# A nanobody against a flavobacterial antibiotic biosynthesis monooxygenase

The target was an antibiotic biosynthesis monooxygenase from Flavobacteriia, or possibly one domain of it. Its binding site combined strands, including one at the N-terminus, with parts of helices, connecting loops and the C-terminal tail. The binder was a 119-residue nanobody. All structures and effects described here were predicted by a model and, however plausible, have not been verified by experiment.

Target sequence: MTTKVITRLVHLQITIDRCADFEAFVGPRMGRIAAQPGCLGVRLLHGQPGHYFTVSEWVEEKDLEAYRDSSLFAEIWPTVKPWFAAKAEAWTTTQIPF

Starting nanobody: QVKLEESGGGLVQAGRSLRLSCAASEHMSSLRAMGWFRQAPGKERESVAVINLGDGTISYADSVKGRFTISRDNAKKTLYLQMNSLKPEDTAVYYCAARGKSSRTFISWGQGTQVTVSS

Predicted structure:
Amino acid sequence: MTTKVITRLVHLQITIDRCADFEAFVGPRMGRIAAQPGCLGVRLLHGQPGHYFTVSEWVEEKDLEAYRDSSLFAEIWPTVKPWFAAKAEAWTTTQIPF
Amino acid sequence: QVKLEESGGGLVQAGRSLRLSCAASEHMSSLRAMGWFRQAPGKERESVAVINLGDGTISYADSVKGRFTISRDNAKKTLYLQMNSLKPEDTAVYYCAARGKSSRTFISWGQGTQVTVSS
């Protein structure tokens, strides 16, 4: 029996003057996200100035939902949200094999 | 695809311990992650413990932290779950799961082993 890995993509735009604060706050917490039940890994990526992405992988969608309901998420999201330059975007995907 | 076979389940009194084993058909070096999941009757399957074999990161469900320990023996291609201080709410079918290293996008599952904890 097999199932597909769940990949969660999040795009955040952070005001330029708060990018250092964002990285300093979120960076050390990435390990705690990676240790969430059912998490298979997480990456924090920086693109254009102010543009950040997280890519996380989960065994099942309910594992991602449990993370989003966790105390860790409740610590992170309200802290970073005031620094958003635009509304956050997120997608829950599965990989197409090739 | 990796094949997984669980063993070690059974009936046990609350407060006691069990150790589950999962034999894998491939060496751990070919795997990216392994873990234990469980499904109680009438409930959705939930994560119990997962180990990322690349960096060693381990996760546990809050309900089992401090009581359950995931470990592995690479030479025997075996994943373990040490379950201490068992409670009736730990009663479930326990599944081993694994993800290969290559560009594979799926998770292989074992057939499961029943754990029943009596009060």

Residues are numbered sequentially along each chain, without an antibody numbering scheme. In the starting model, the binder's CDR3 loop ran alongside target Thr3 and Val5, pairing backbone to backbone, while CDR2 lay against the stretch from target Ala34 to Leu40. Framework residues also took part, with binder Arg45 forming a salt bridge to target Glu60.

Each variant carried one or more edits to the binder and was compared with the reference, meaning the best design up to that point. The starting nanobody was the first reference.

## The CDR3 strand and the CDR2 loop

The edits p.Arg32Lys and p.Ile107Met together were predicted to impair binding severely. Arg32, in CDR1, had only grazed target Glu57, whereas Ile107, in CDR3, had hydrogen-bonded through its backbone to target Thr3 and rested against target Val5 and Val59. The variant could not be placed reliably on the target. Flexible methionine may have been a poor substitute for a branched strand residue, but the lysine could also have contributed.

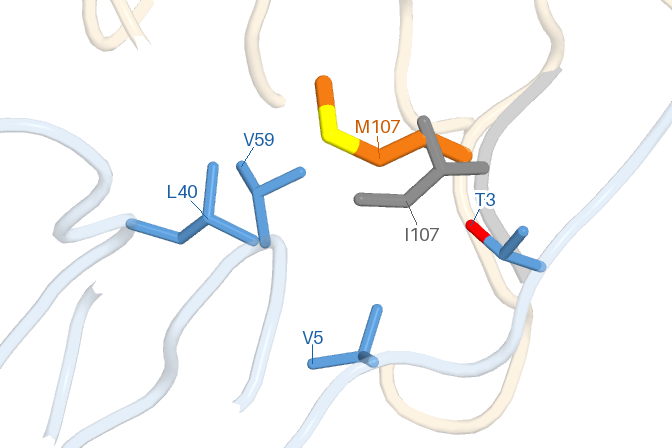
The p.Ile107Met variant laid onto the reference pose near target Thr3, Val5, Leu40 and Val59, with the old side chain gray, the new one orange and target residues blue. Dashes in these pictures mark polar contacts in a single prediction; the description keeps to bonds found in a majority of the models.

With p.Asn52Gln, the predicted interaction with the target benefited greatly. Asn52, in CDR2, had hydrogen-bonded to the backbone of target Leu40. Glutamine, longer by a methylene group, bonded instead to the backbone of target Ala34 and Cys39 and lay against Leu40. The extra reach apparently let the amide bridge helix and loop, outweighing the loss of a hydrogen bond from binder Ser59 to target Gln36. This variant became the reference.

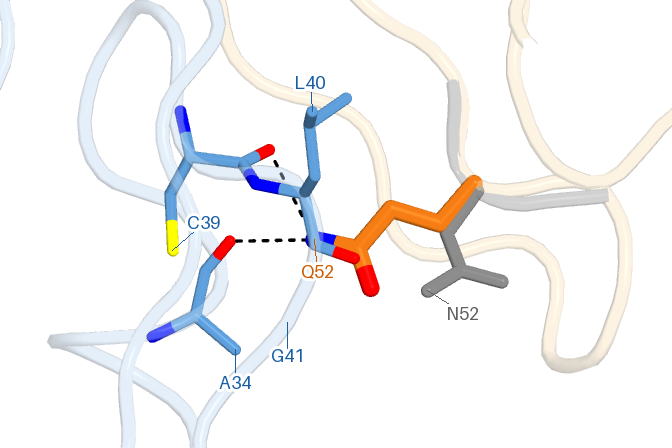
The p.Asn52Gln edit beside target Ala34, Cys39, Leu40 and Gly41.

The binder with p.Ile107Leu was predicted to underperform the reference by a wide margin. The pose shifted, and Leu107 kept neither isoleucine's backbone bond to target Thr3 nor its contact with target Val5. Binder Arg99 and Phe106 also lost contacts with the target's N-terminal segment. Leucine and isoleucine are isomers, so shape was the likely cause: isoleucine branches at the β-carbon, which favors an extended strand. Ile107 was retained.

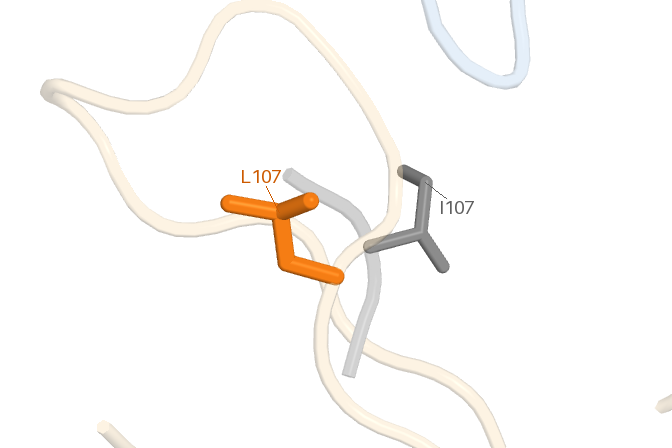
The p.Ile107Leu edit, with the earlier binder laid onto the new pose and no target residue close enough to be drawn.

With p.Val50Thr and p.Ser59Asn, the complex was predicted to form far less readily. Both positions lay in CDR2, where Val50 had skimmed target Gly38, Cys39 and Leu40, and Ser59 had rested on target Ala35. The model found no dependable arrangement for this variant. One edit added polarity and the other bulk, but their effects could not be separated.

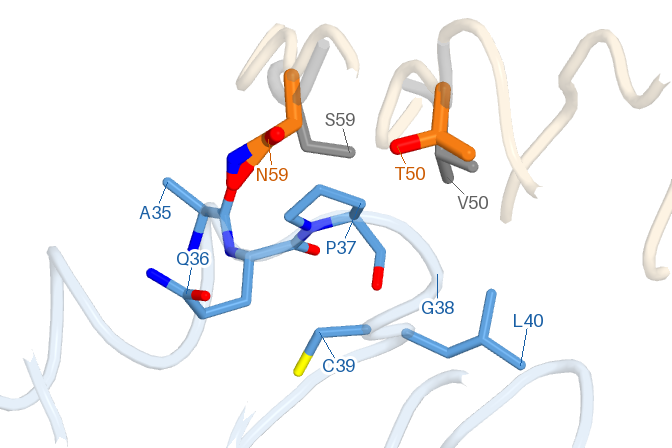
The p.Val50Thr and p.Ser59Asn edits beside the target segment from Ala35 to Leu40.

Introducing p.Gln52Asp was expected to make binding much weaker. Gln52 had bonded to the backbone of target Ala34 and Cys39, whereas the aspartate variant had no credible placement. Aspartate is shorter, charged and normally unable to donate a side-chain hydrogen bond, all of which plausibly suited it poorly to a site offering backbone carbonyls and a leucine. Gln52 stayed.

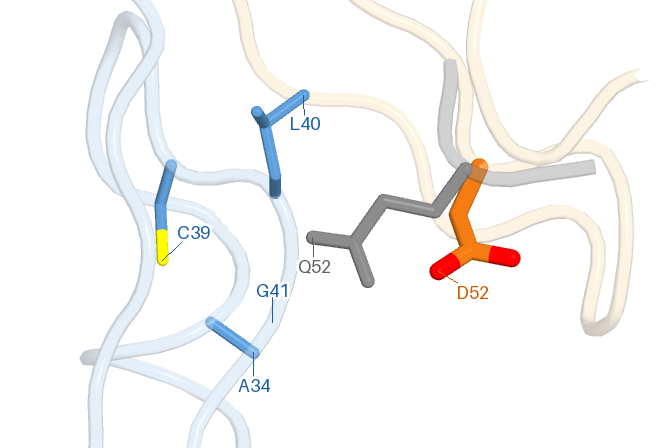
The p.Gln52Asp variant laid onto the reference pose near target Ala34, Cys39, Leu40 and Gly41.

## CDR3 along the target's terminal segments

The edit p.Phe106Leu was predicted to improve binding. Phe106, in CDR3, had touched target Thr2, Lys4 and Pro97, of which leucine kept only Lys4. Its neighbors adjusted, however: binder Arg99 moved from target Val5 to Leu40, binder Thr105 settled against Val5, and binder Ser103 gained a backbone hydrogen bond to target Gln95. The smaller side chain may have allowed the whole loop to seat better. This variant became the reference.

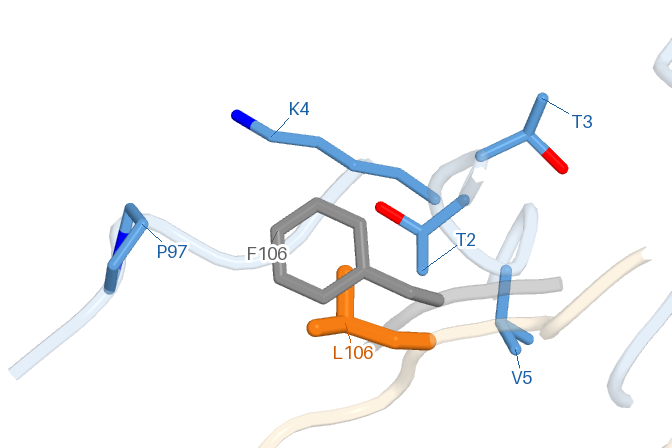
The p.Phe106Leu edit beside target Thr2, Thr3, Lys4, Val5 and Pro97.

The modelled interaction suffered badly with p.Arg99Glu. Arg99, near the base of CDR3, had formed a salt bridge with target Glu57 and leaned on target Leu40. Glutamate touched target Val5 instead and brought its negative charge close to Glu57. Turning an attraction into a repulsion was the likely cause, and the edit was dropped.

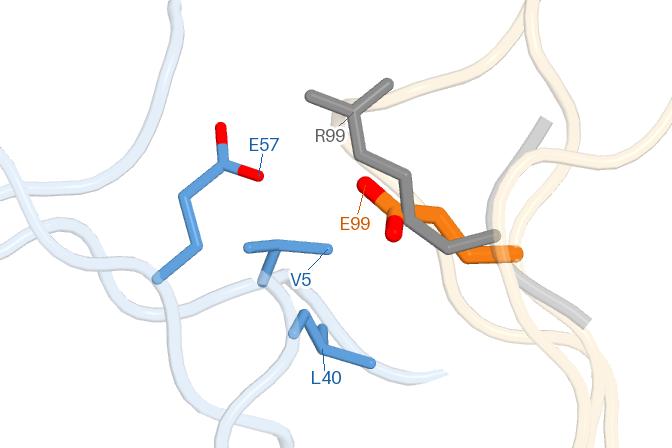
The p.Arg99Glu edit beside target Val5, Leu40 and Glu57.

The binder with p.Thr105Ser roughly matched the reference in predicted binding. Like threonine, serine at this CDR3 position touched target Val5 and bonded through its backbone to Val5 and Gln95. It made further contact with Gln95, including a hydrogen bond, to no evident advantage. The main chain seemed to matter more here than threonine's methyl group. The reference kept Thr105.

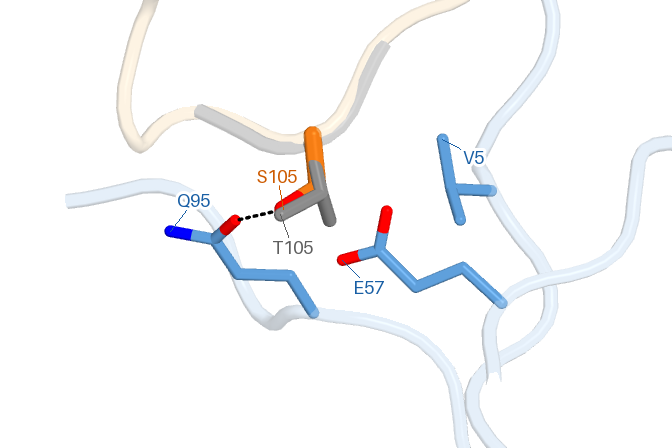
The p.Thr105Ser edit beside target Val5, Glu57 and Gln95.

Upon p.Val50Arg and p.Ser103Asn, the computed complex formed far less readily. Val50 had lain at the edge of contact with target Gly38 to Leu40, and Ser103, in CDR3, had bonded through its backbone to target Gln95. No trustworthy pose emerged. A long, charged arginine may have crowded the target loop, although neither edit was tested alone.

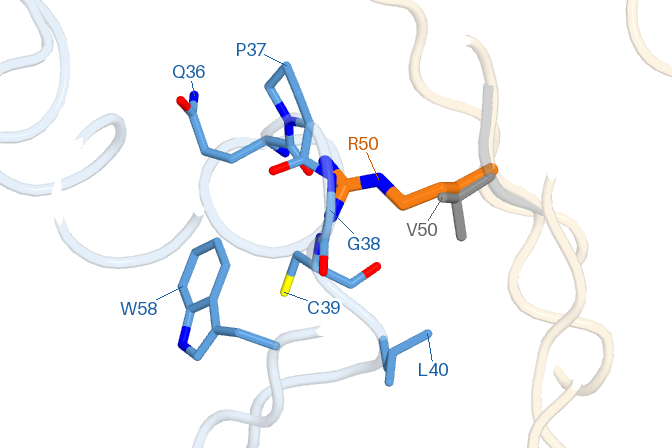
The p.Val50Arg edit laid onto the reference pose near target Gln36 to Leu40 and Trp58.

## The CDR2 face and the nonpolar patch beside it

Adding p.Ser59Met and p.Ile107Leu was expected to weaken binding considerably. Methionine extended serine's contact with target Ala35 to Gln36 and Pro37, while binder Ser47 lost its contact with that proline. This time Leu107 kept the backbone bond to target Thr3 and still met target Leu40 and Val59, but it again lost Val5. The leucine had already been costly alone, so the methionine's share remained unknown. Neither edit was kept.

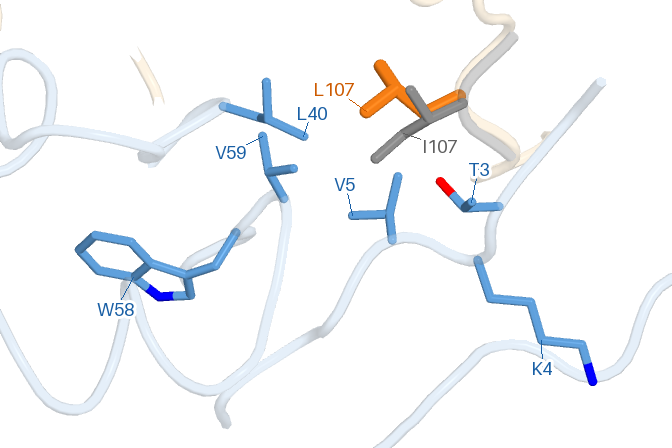
The p.Ile107Leu edit beside target Thr3, Lys4, Val5, Leu40, Trp58 and Val59.

The reversion p.Gln52Asn was predicted to impair binding. Asparagine lost glutamine's bonds to target Ala34 and Cys39 and merely brushed Leu40. Binder Thr57 also came away from Ala34, and some CDR3 contacts loosened. Because both side chains end in the same amide, the result supported length as glutamine's advantage, and Gln52 remained.

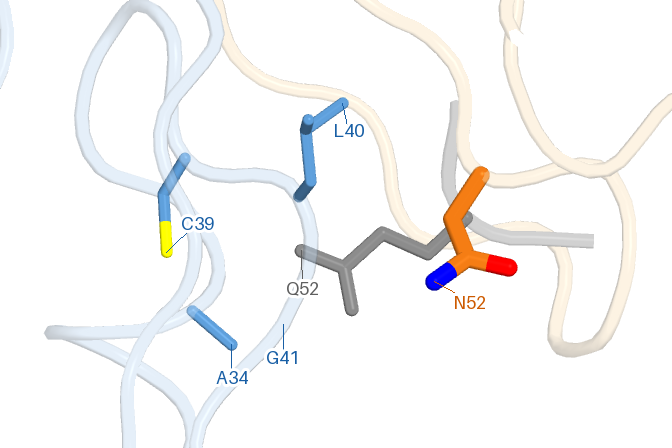
The p.Gln52Asn edit beside target Ala34, Cys39, Leu40 and Gly41.

With p.Ser59Val, the predicted interaction suffered heavily. Valine kept serine's contact with target Ala35 and added Pro37, and binder Glu44 gained a salt bridge to target Lys62. Yet hydrogen bonds were lost from binder Gln52 to target Ala34, from binder Ser47 to target Gly38, and from binder Arg45 to target Lys62. The bulkier side chain may have nudged this face out of register, and Ser59 was retained.

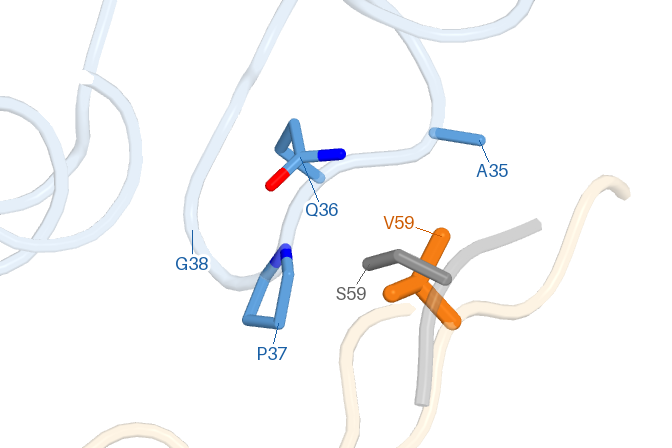
The p.Ser59Val edit beside target Ala35, Gln36, Pro37 and Gly38.

The binder with p.Val50Glu and p.Ile107Met fell far short of the reference in predicted binding. Val50 had bordered target Gly38 to Leu40, and Ile107 had nestled among target Val5, Leu40 and Val59. The variant's position on the target was left unresolved. A charge beside an uncharged loop and a loss of β-branching were both plausible liabilities, but neither was isolated.

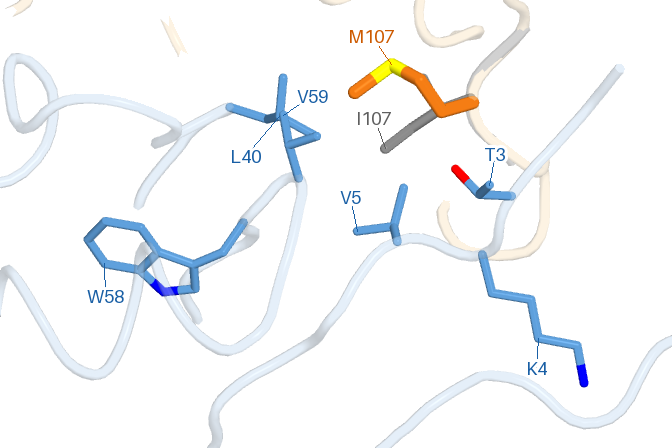
The p.Ile107Met edit laid onto the reference pose near target Thr3, Lys4, Val5, Leu40, Trp58 and Val59.

Upon p.Thr57Gly, the complex was predicted to form less readily. Binder Thr57, in CDR2, had covered Ala34 and Ala35 on a target helix, whereas glycine made no lasting contact. Removing the side chain presumably exposed this small nonpolar surface and may have loosened the loop. The threonine was kept.

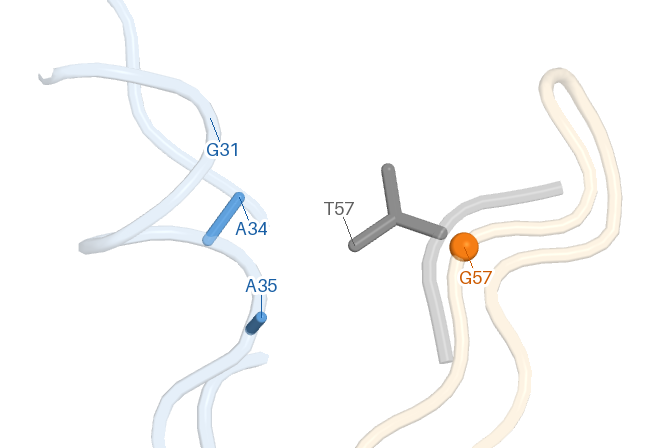
The p.Thr57Gly edit beside target Gly31, Ala34 and Ala35.

## CDR3 between target Glu57 and the C-terminal tail

Adding p.Ile58Arg and p.Arg99Leu was expected to make binding weaker. Position 58, in CDR2, only grazed target Ala35 with either side chain. Leu99 lay against target Val5 and Leu40 but could not reproduce arginine's salt bridge to target Glu57, which paired with binder Arg32 instead. Binder Ile107 also lost touch with Leu40. Nonpolar contact alone may have been insufficient at position 99, though the accompanying edit left this uncertain. Both were discarded.

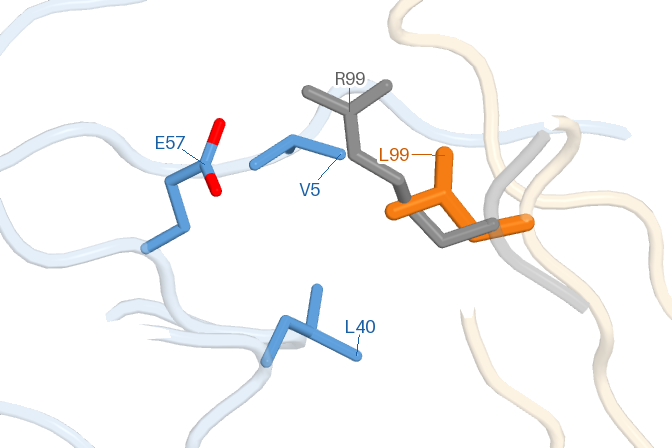
The p.Arg99Leu edit beside target Val5, Leu40 and Glu57.

The edits p.Ser59Val and p.Leu106Asp severely impaired the modelled binding. Ser59 had sat against target Ala35 and Leu106 against target Lys4, and the variant yielded no convincing complex. Aspartate might in principle have paired with that lysine, but there was no sign of a rescue. Since the valine had been damaging alone, the aspartate's own effect could not be judged.

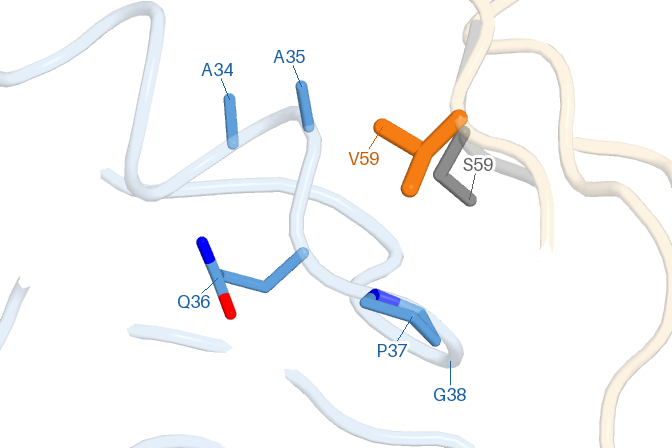
The p.Ser59Val edit laid onto the reference pose near target Ala34 to Gly38.

With p.Arg99Tyr and p.Thr105Gly, the modelled interaction benefited. Tyrosine replaced the salt bridge to target Glu57 with a hydrogen bond and lay against Val5, Leu40 and Glu57 itself, a fitting match for a surface that was partly nonpolar and partly acidic. Gly105 gave up threonine's side-chain contact with Val5 but preserved the backbone bonds to Val5 and target Gln95. Nearby, binder Arg104 gained contact with target Pro97, while binder Ser103 lost its bond to Gln95. This comparison could not divide the credit, and both edits entered the new reference.

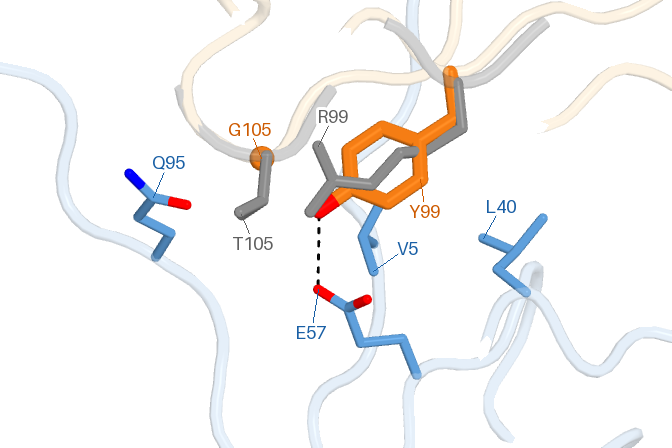
The p.Arg99Tyr and p.Thr105Gly edits beside target Val5, Leu40, Glu57 and Gln95.

The binder with p.Arg104Ala and p.Ser108Ala was predicted to underperform the reference markedly. Arg104, in CDR3, had stretched along target Pro97 and Phe98 and bonded to the latter's backbone, whereas alanine reached only Gln95. Ser108 had lightly touched target Met1 and Thr2, and its replacement made no consistent contact. Losing the hold on the tail seemed the likelier cause, but this was not tested separately. Neither edit was kept.

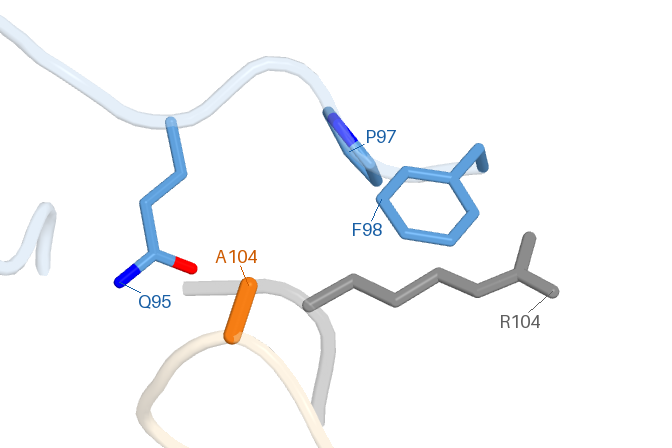
The p.Arg104Ala edit beside target Gln95, Pro97 and Phe98.

Upon the reversion p.Tyr99Arg, the computed complex formed less readily. Arginine restored the salt bridge to target Glu57 and still touched Val5 and Leu40, but it lacked the ring's close fit against Glu57, and binder Gly105 lost its bond to target Gln95. With glycine held constant, this variant showed that the predictions preferred tyrosine, perhaps because a rigid ring with a hydroxyl suited the mixed surface better than a flexible cation. Tyr99 stayed.

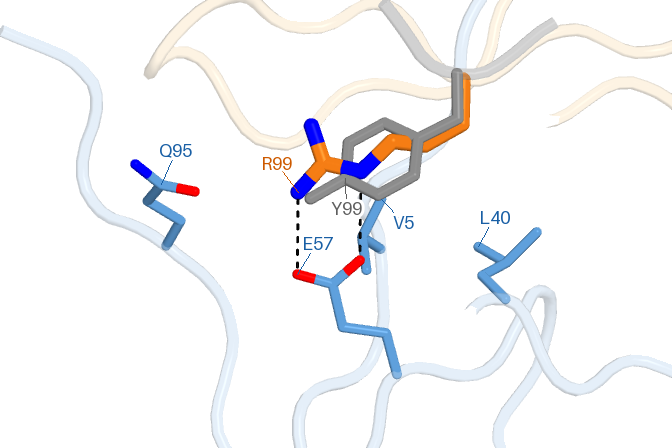
The p.Tyr99Arg edit beside target Val5, Leu40, Glu57 and Gln95.

## The interface as a whole

The best design carried p.Asn52Gln, p.Arg99Tyr, p.Thr105Gly and p.Phe106Leu. It was predicted to bind far better than the starting nanobody, and its interface was modelled with confidence.

Final nanobody: QVKLEESGGGLVQAGRSLRLSCAASEHMSSLRAMGWFRQAPGKERESVAVIQLGDGTISYADSVKGRFTISRDNAKKTLYLQMNSLKPEDTAVYYCAAYGKSSRGLISWGQGTQVTVSS

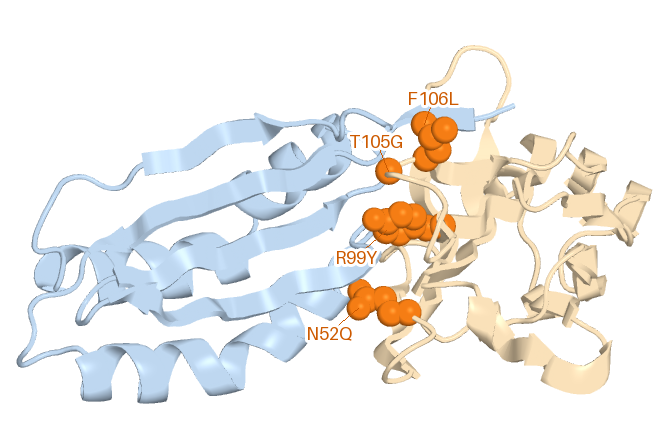
The whole final complex, with the target pale blue, the binder pale orange and the side chains that differ from the start shown as orange spheres.

Along the target's N-terminal segment, the predictions favored a binder that paired its backbone with Met1, Thr3 and Val5, through binder positions 109, 107 and 105 respectively. Position 107 was best served by β-branched isoleucine, set among target Val5, Leu40 and Val59. Position 106 did better with leucine than phenylalanine, and position 105 appeared to need little side chain. At position 99, the predictions favored a ring that covered target Val5 and Leu40 while hydrogen-bonding to Glu57. The binder's long Arg104 reached the target's tail and seemed worth preserving.

On the CDR2 face, they favored a neutral amide at position 52 long enough to reach the backbone of target Ala34 and Cys39, with threonine at 57 covering the target helix and a small serine at 59. Framework residues Phe37, Glu44, Arg45, Ser47 and Trp109 completed the interface and were never varied.

The predictions disfavored acidic residues at binder positions 52 and 99, leucine at 107, valine at 59 and glycine at 57. Polar or charged replacements for binder Val50, and methionine at 107, also warranted caution, although they were only tried alongside other edits. Added contact was not enough in itself: the favored side chains fitted their own patch while leaving the main backbone hydrogen bonds around them in place.